Side-chain substitutions in a minibinder against a phosphopantetheine attachment site

A phenylalanine on a helix of the target, a phosphopantetheine attachment site from Micromonospora, was the only aromatic residue in the surface studied here. The rest of that surface combined aliphatic side chains, a serine, a glutamine and several acidic groups. The binder was a 69-residue protein that faced it with two helices. All structures and binding effects described here were computed, not measured.

Target sequence: MNEALGTAPTPQDPPALESRIGAIWRDVLGVRDDSPPDATFLELQGQSISAVRIAGRIEEELGIEVDAAVLFEDPDLPTFIDLVMRRARSGQ

Starting binder sequence: SDEGLPPAERRRRALQRRAVILKTNIRPATAYKKEVEAMGAAKARVLRRIRRLLASLIEMHADVMRQLA

Here is the predicted structure of the unmutated complex.
Amino acid sequence: MNEALGTAPTPQDPPALESRIGAIWRDVLGVRDDSPPDATFLELQGQSISAVRIAGRIEEELGIEVDAAVLFEDPDLPTFIDLVMRRARSGQ
Amino acid sequence: SDEGLPPAERRRRALQRRAVILKTNIRPATAYKKEVEAMGAAKARVLRRIRRLLASLIEMHADVMRQLA
Repeated sequence: MNEALGTAPTPQDPPALESRIGAIWRDVLGVRDDSPPDATFLELQGQSISAVRIAGRIEEELGIEVDAAVLFEDPDLPTFIDLVMRRARSGQ
Repeated sequence: SDEGLPPAERRRRALQRRAVILKTNIRPATAYKKEVEAMGAAKARVLRRIRRLLASLIEMHADVMRQLA
């Protein structure tokens, strides 16, 4: 398949979007190699400032509107990625 | 831990913990809002996100408190 050759990195490619969401989450929350792989937002010491930063970066960098309050449902990263990807697919 | 409690009491304890988390995040959100307001109009999108989050935290906390009443 030649689709990858003709496509610059786009926000619409699911694996690329998921990778970018994970990078934002890890960067803002300070995830280290010794962090539990299933750590939730609050277990990673997430709080109001980090929630605003995560949501803002996703919107600015990926064009996906995310309500920062969803992070206070205390998702782990896979759950959060699913929430964001559902928003991207629905067109918001 | 909650393992020895009946299911209704486990739910009540979880709601109490959630109420504390929501309430303790209202103050940092308020402080951050004030900091961003001092930076002026260049941060308008950040300020809108903070205001929306603050309103949500207040309402989510109020809803949890109603469930505990």

In the starting model, the binder's first helix placed Ile21 against target Leu42 and Tyr32 against target Ile49 and Val52, while Asn25 hydrogen-bonded to target Ser48. The second helix brought leucines to target Phe72 and arginines to the acidic groups. Each design was made from, and compared with, the best one so far, called the reference.

Design 1. Ile50Val shortened a side chain on the binder's second helix that rested against target Val52. Predicted affinity was higher than that of the starting design. Valine kept the same contact with one less carbon, which suggested a better fit in a confined space. This design became the reference.

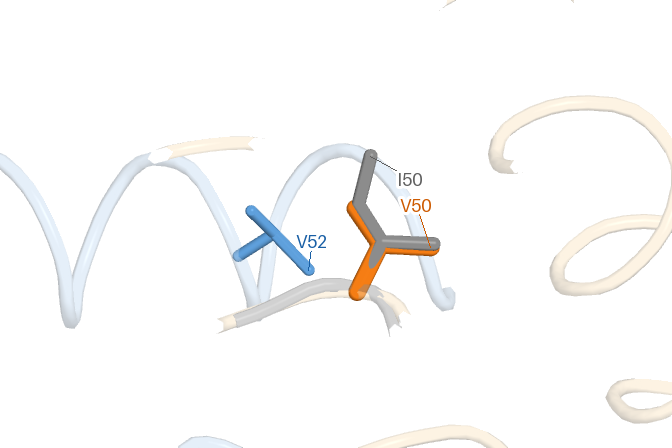
Ile50Val beside target Val52, with the old side chain in gray, the new one in orange and the target residue in blue. Each close-up shows one of several predicted models, with close polar atoms joined by dashes; only those that persist from model to model count as bonds in the text.

Design 2. Lys23Arg exchanged one basic residue for another on the first helix, where the lysine had no lasting contact with the target. The computed effect on binding was a reduction. Arginine found no partner either, so the contacts did not explain the loss, and lysine was retained.

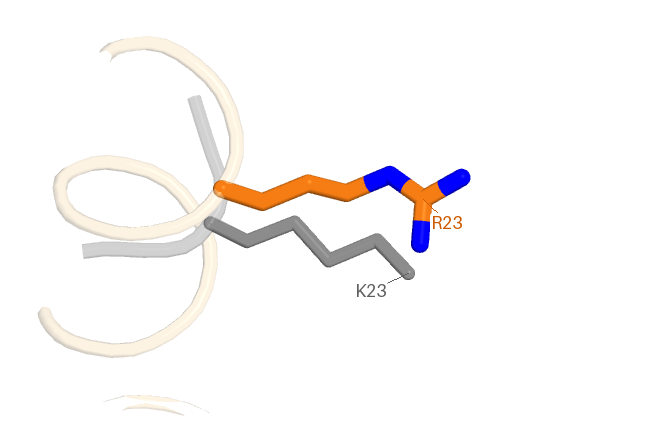
Lys23Arg, with no target residue near enough to draw.

Design 3. Leu53Lys replaced a second-helix leucine that lay among target Ser48, Val52, Ala68, Ala69 and Phe72. For this variant, modelled affinity declined sharply. No reliable bound arrangement emerged, probably because burying a charge in this largely nonpolar patch would strip it of water without compensation. Leucine stayed.

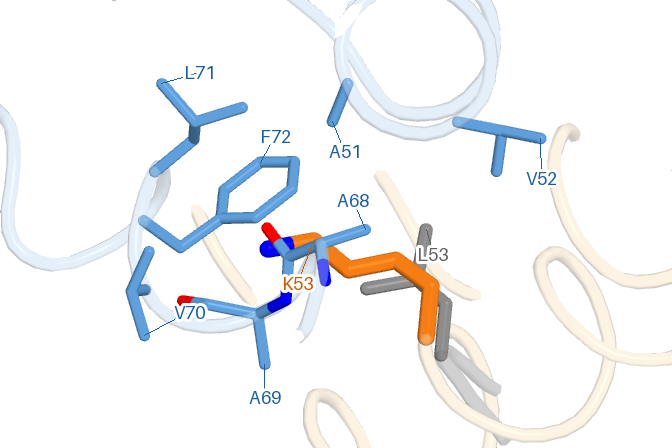
Leu53Lys laid onto the reference pose, with target residues including Val52, Ala68, Ala69 and Phe72.

Design 4. Leu22Glu altered a first-helix leucine that only grazed target Phe72. The substitution greatly reduced predicted affinity and was discarded. The variant could not be placed on the target with confidence. A carboxylate may have been unwelcome beside the aromatic ring, or the leucine may have supported the binder's own fold.

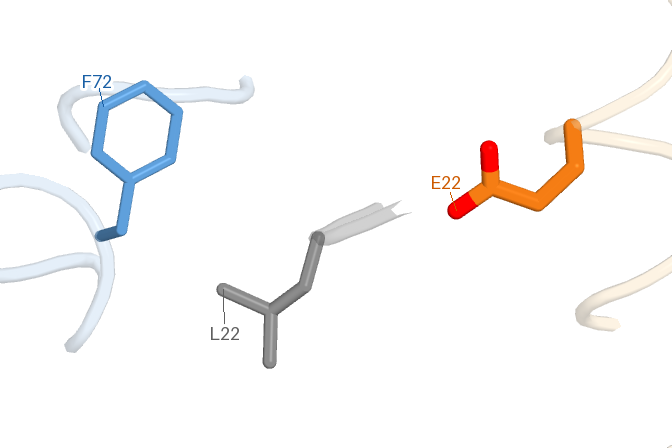
Leu22Glu superimposed on the reference pose, next to target Phe72.

Design 5. Ala41Pro changed a binder loop residue that made no persistent contact with the target. The modelled interaction benefited greatly, and this design became the reference. Proline did not engage the target either, but contacts shifted elsewhere. Binder Tyr32 reached target Ser48, binder Ser56 hydrogen-bonded to target Asp67, and binder Met60 met target Glu73, while binder Arg18 and Asn25 lost hydrogen bonds involving backbone atoms. Because proline restricts backbone rotation, it may have stiffened the loop and positioned the helices more favorably.

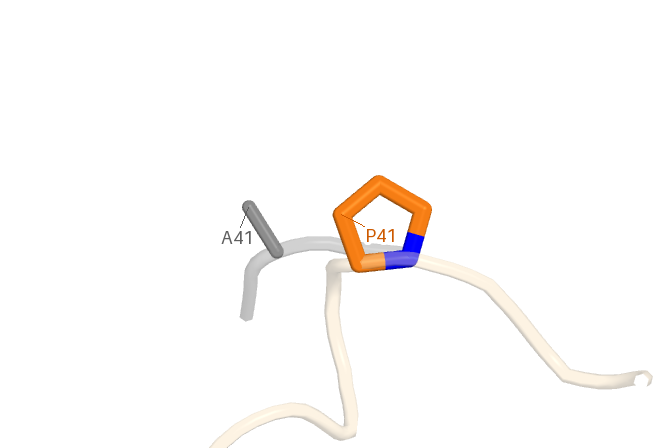
Ala41Pro, with no target residue within drawing range.

Design 6. Arg52His removed a second-helix arginine that formed salt bridges with target Glu65 and Asp67, leaned on Asp67 and lay near the like charge of target Arg87. Predicted affinity was lower than that of the reference, which was kept. The shorter, mostly neutral histidine only brushed Asp67. Losing the ion pairs, perhaps especially that with Asp67, plausibly accounted for the cost in this reference.

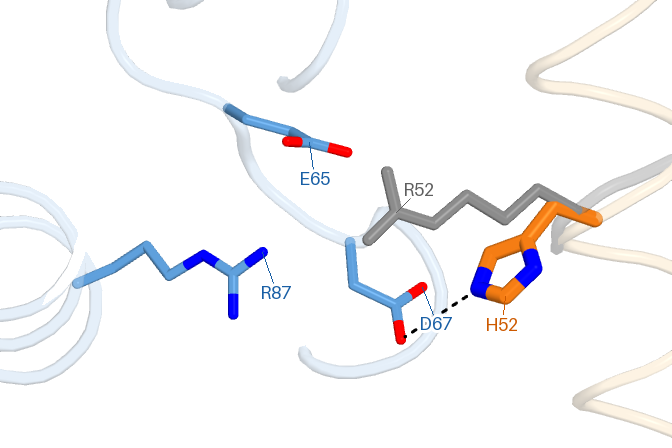
Arg52His with target Glu65, Asp67 and Arg87.

Design 7. Ala29Arg lengthened a first-helix residue in marginal contact with target Ser48. The computed effect was a large reduction in binding, so alanine remained. Arginine found no stable partner. Binder Arg18 and Asn25 regained their hydrogen bonds, but Tyr32 left target Val52, and Arg52 lost its bridge to target Glu65 and its packing against Asp67. The long side chain probably could not be housed without shifting the binder.

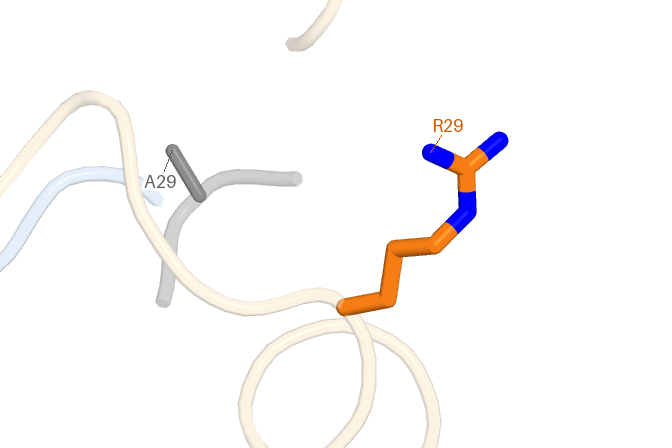
Ala29Arg, with the earlier binder laid onto the new pose and no target residue close enough to show.

Design 8. Arg48Lys replaced a second-helix arginine that just reached target Glu59. Expected affinity held about steady, and the reference was unchanged. Lysine made no lasting contact, which suggested that the light touch of the arginine contributed little.

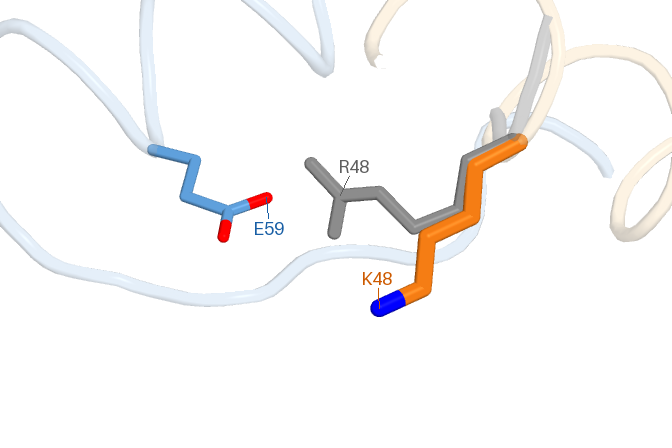
Arg48Lys near target Glu59.

Design 9. Arg48Asn put a short, neutral amide in place of the same arginine at the edge of target Glu59. The substitution reduced predicted affinity and was not kept. Asparagine did not engage the target. Binder Asn25 regained a hydrogen bond, but Arg18 lost its salt bridge to target Glu73, and Tyr32 and Arg52 lost some packing. Since lysine had been tolerated, the position may have needed positive charge near the acidic surface, or a better helix former than asparagine.

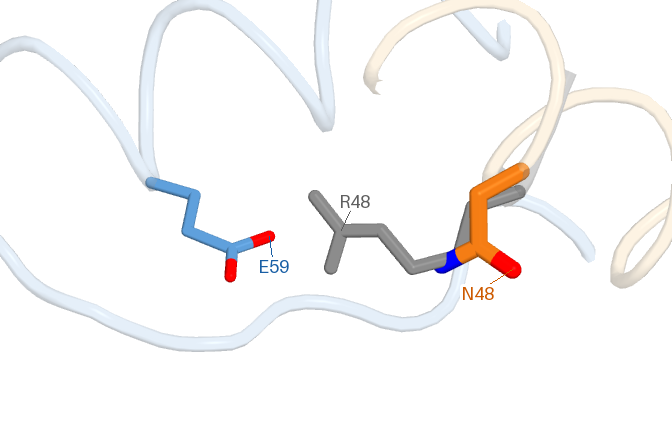
Arg48Asn near target Glu59.

Design 10. Leu57Asp changed a second-helix leucine that lay against target Phe72. The computed interaction suffered severely, and leucine was retained. No dependable model of the complex was obtained. Aspartate likely deprived the ring of a hydrophobic partner while bringing negative charge toward an already acidic target.

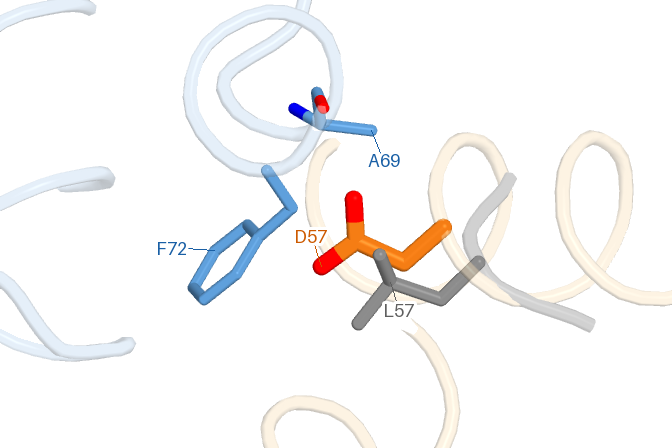
Leu57Asp laid onto the reference pose, with target Ala69 and Phe72.

Design 11. Val50Tyr introduced an aromatic ring where valine touched target Val52. Predicted affinity was far lower than that of the reference, so valine stayed. Tyrosine contacted target Ser48, Ile49 and Val52, but binder Tyr32 lost its hold on Val52. The ring apparently crowded its neighbors, in keeping with the earlier preference for valine over isoleucine.

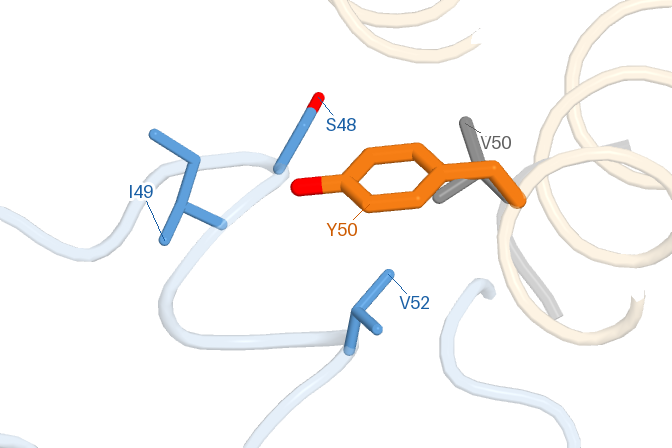
Val50Tyr with target Ser48, Ile49 and Val52.

Design 12. Leu53Ile moved the branch point of the side chain that sat against target Ser48, Ala68, Ala69 and Phe72. The modelled effect on binding was a large reduction, and leucine was kept. Isoleucine still touched Ala68 and Phe72 but traded the other partners for target Ala51 and Val52. Binder Arg18 and Arg49 lost their salt bridges to target Glu73 and Glu60, respectively. This patch seemed to select for shape as well as hydrophobicity.

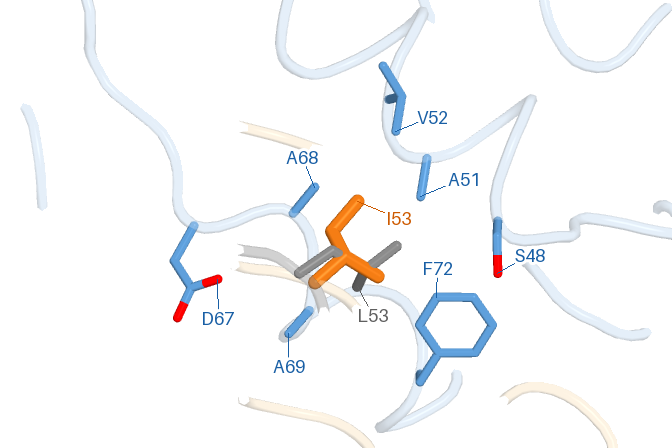
Leu53Ile among target residues including Ser48, Ala51, Val52, Ala68, Ala69 and Phe72.

Design 13. Ala29Asn placed an amide where alanine skimmed target Ser48. For this variant, predicted affinity declined, and the reference stood. Asparagine lightly touched target Ile49. Binder Arg18 and Asn25 recovered hydrogen bonds, but Tyr32 withdrew from target Ser48 and Val52. As with arginine, a larger residue here appeared to disturb the tyrosine one helical turn away.

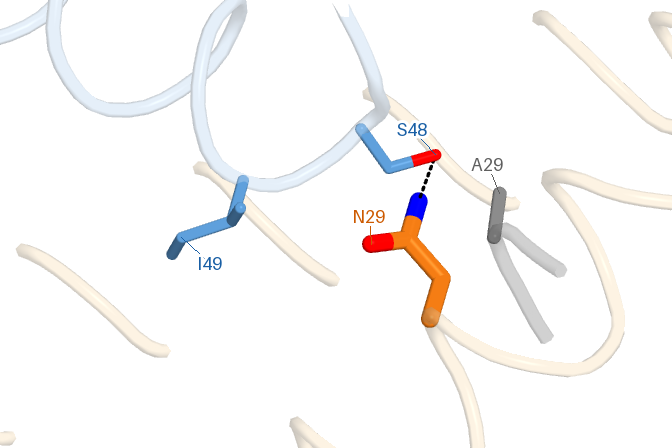
Ala29Asn beside target Ser48 and Ile49.

Design 14. Pro28Ile replaced a first-helix proline that scarcely met target Ser48. The substitution greatly enhanced predicted affinity, and this design became the reference. Isoleucine settled against target Ser48 and Ile49. Binder Arg18 regained its hydrogen bond to the backbone of target Phe72, and binder Asn25 gained contacts with target Gln47 and Ser48, although others disappeared, including the bond from binder Ser56 to target Asp67. Added nonpolar packing and a more regular helix may both have contributed.

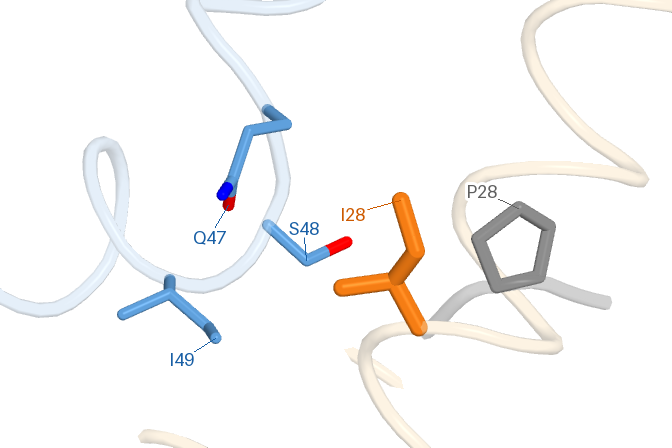
Pro28Ile with target Gln47, Ser48 and Ile49.

Design 15. Arg45Lys altered a second-helix arginine that formed a salt bridge with target Glu60. The modelled interaction was essentially unaffected, and arginine remained. Lysine only just reached Glu60, so either the bridge was worth little or a nearby positive charge sufficed.

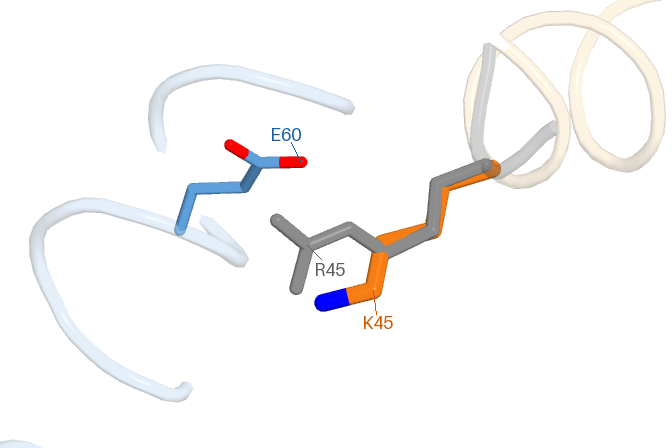
Arg45Lys near target Glu60.

Design 16. Arg18Ser shortened a first-helix arginine that hydrogen-bonded to the backbone of target Phe72 and paired with target Glu73. Predicted affinity was similar to that of the reference, which was kept. Serine preserved neither interaction. Such polar contacts compete with water, which may explain their small net value.

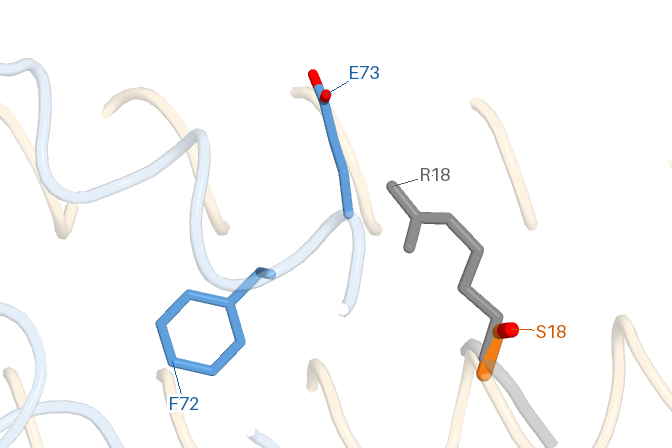
Arg18Ser with target Phe72 and Glu73.

Design 17. Arg52Gly removed a side chain that, in the current reference, bridged only to target Glu65. The computed effect on binding was roughly neutral, and the substitution was not carried forward. Glycine had no lasting target contact. Histidine had been tested when the arginine also engaged target Asp67, so there may now have been less to lose.

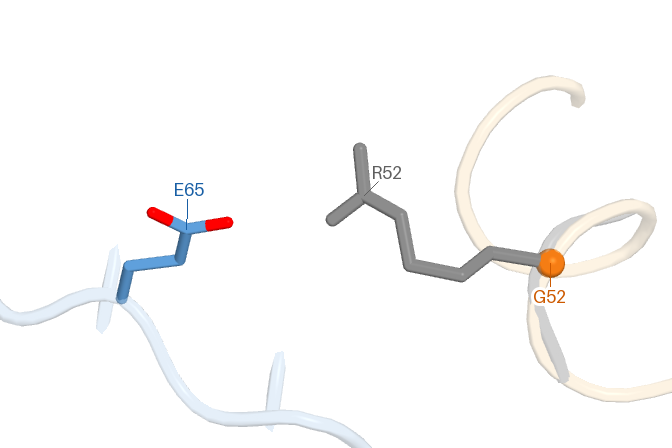
Arg52Gly near target Glu65.

Design 18. Val46Trp enlarged a second-helix residue in slight contact with target Val52. Expected affinity held about steady, and valine was retained. Tryptophan spread across target Val52, Gly56 and Glu60, and binder Leu53 also reached Val52. The added packing may have been offset by the cost of shielding the glutamate from water.

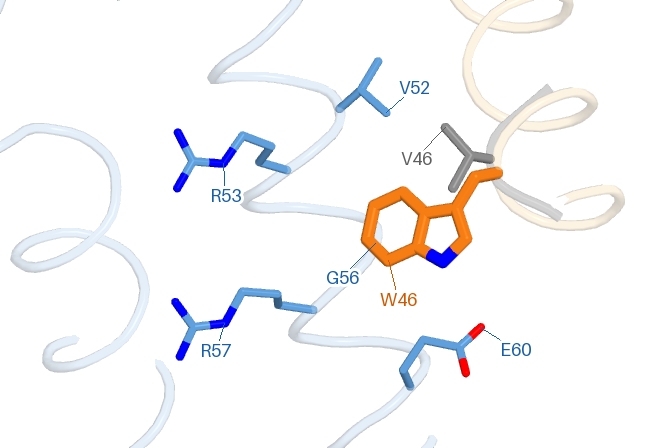
Val46Trp with target Val52, Arg53, Gly56, Arg57 and Glu60.

The best design overall was design 14, which carried Pro28Ile + Ala41Pro + Ile50Val. It was predicted to bind far better than the starting design, and its interface was modelled with confidence.

Final binder sequence: SDEGLPPAERRRRALQRRAVILKTNIRIATAYKKEVEAMGPAKARVLRRVRRLLASLIEMHADVMRQLA

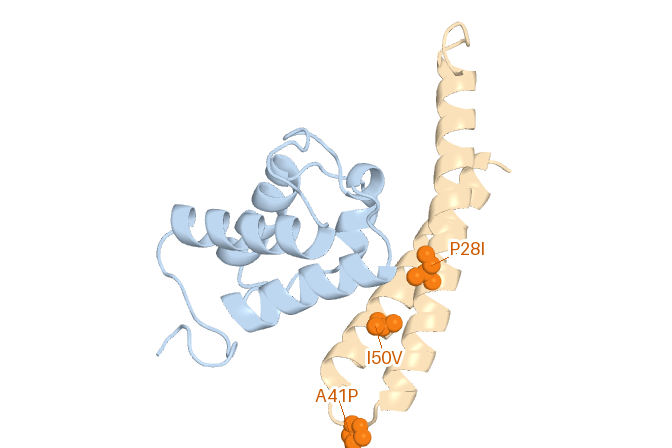
The whole final complex, with the target in pale blue, the binder in pale orange and the side chains of Pro28Ile + Ala41Pro + Ile50Val as orange spheres.

The predictions favored a closely fitted hydrophobic center. Binder Leu53 and Leu57 covered target Phe72, and position 53 preferred leucine even over its isomer. Around target Ser48, Ile49 and Val52, the models favored isoleucine at binder position 28 and compact residues at 29 and 50, which apparently left room for Tyr32. Binder Ile21, Asn25, Tyr32, Arg49 and Met60 also made up the final interface, although none was varied. Away from the contact surface, proline was preferred to alanine at loop position 41, and lysine to arginine at 23.

Basic side chains complemented the target's acidic groups, but the salt bridges of binder Arg18, Arg45 and Arg52 could each be given up singly in the best design at little predicted cost. In an earlier reference, histidine at 52 and asparagine at 48 were disfavored. The changes that the predictions argued against most strongly were charge in place of binder Leu22, Leu53 or Leu57, isoleucine at 53, and bulky side chains at 29 or 50.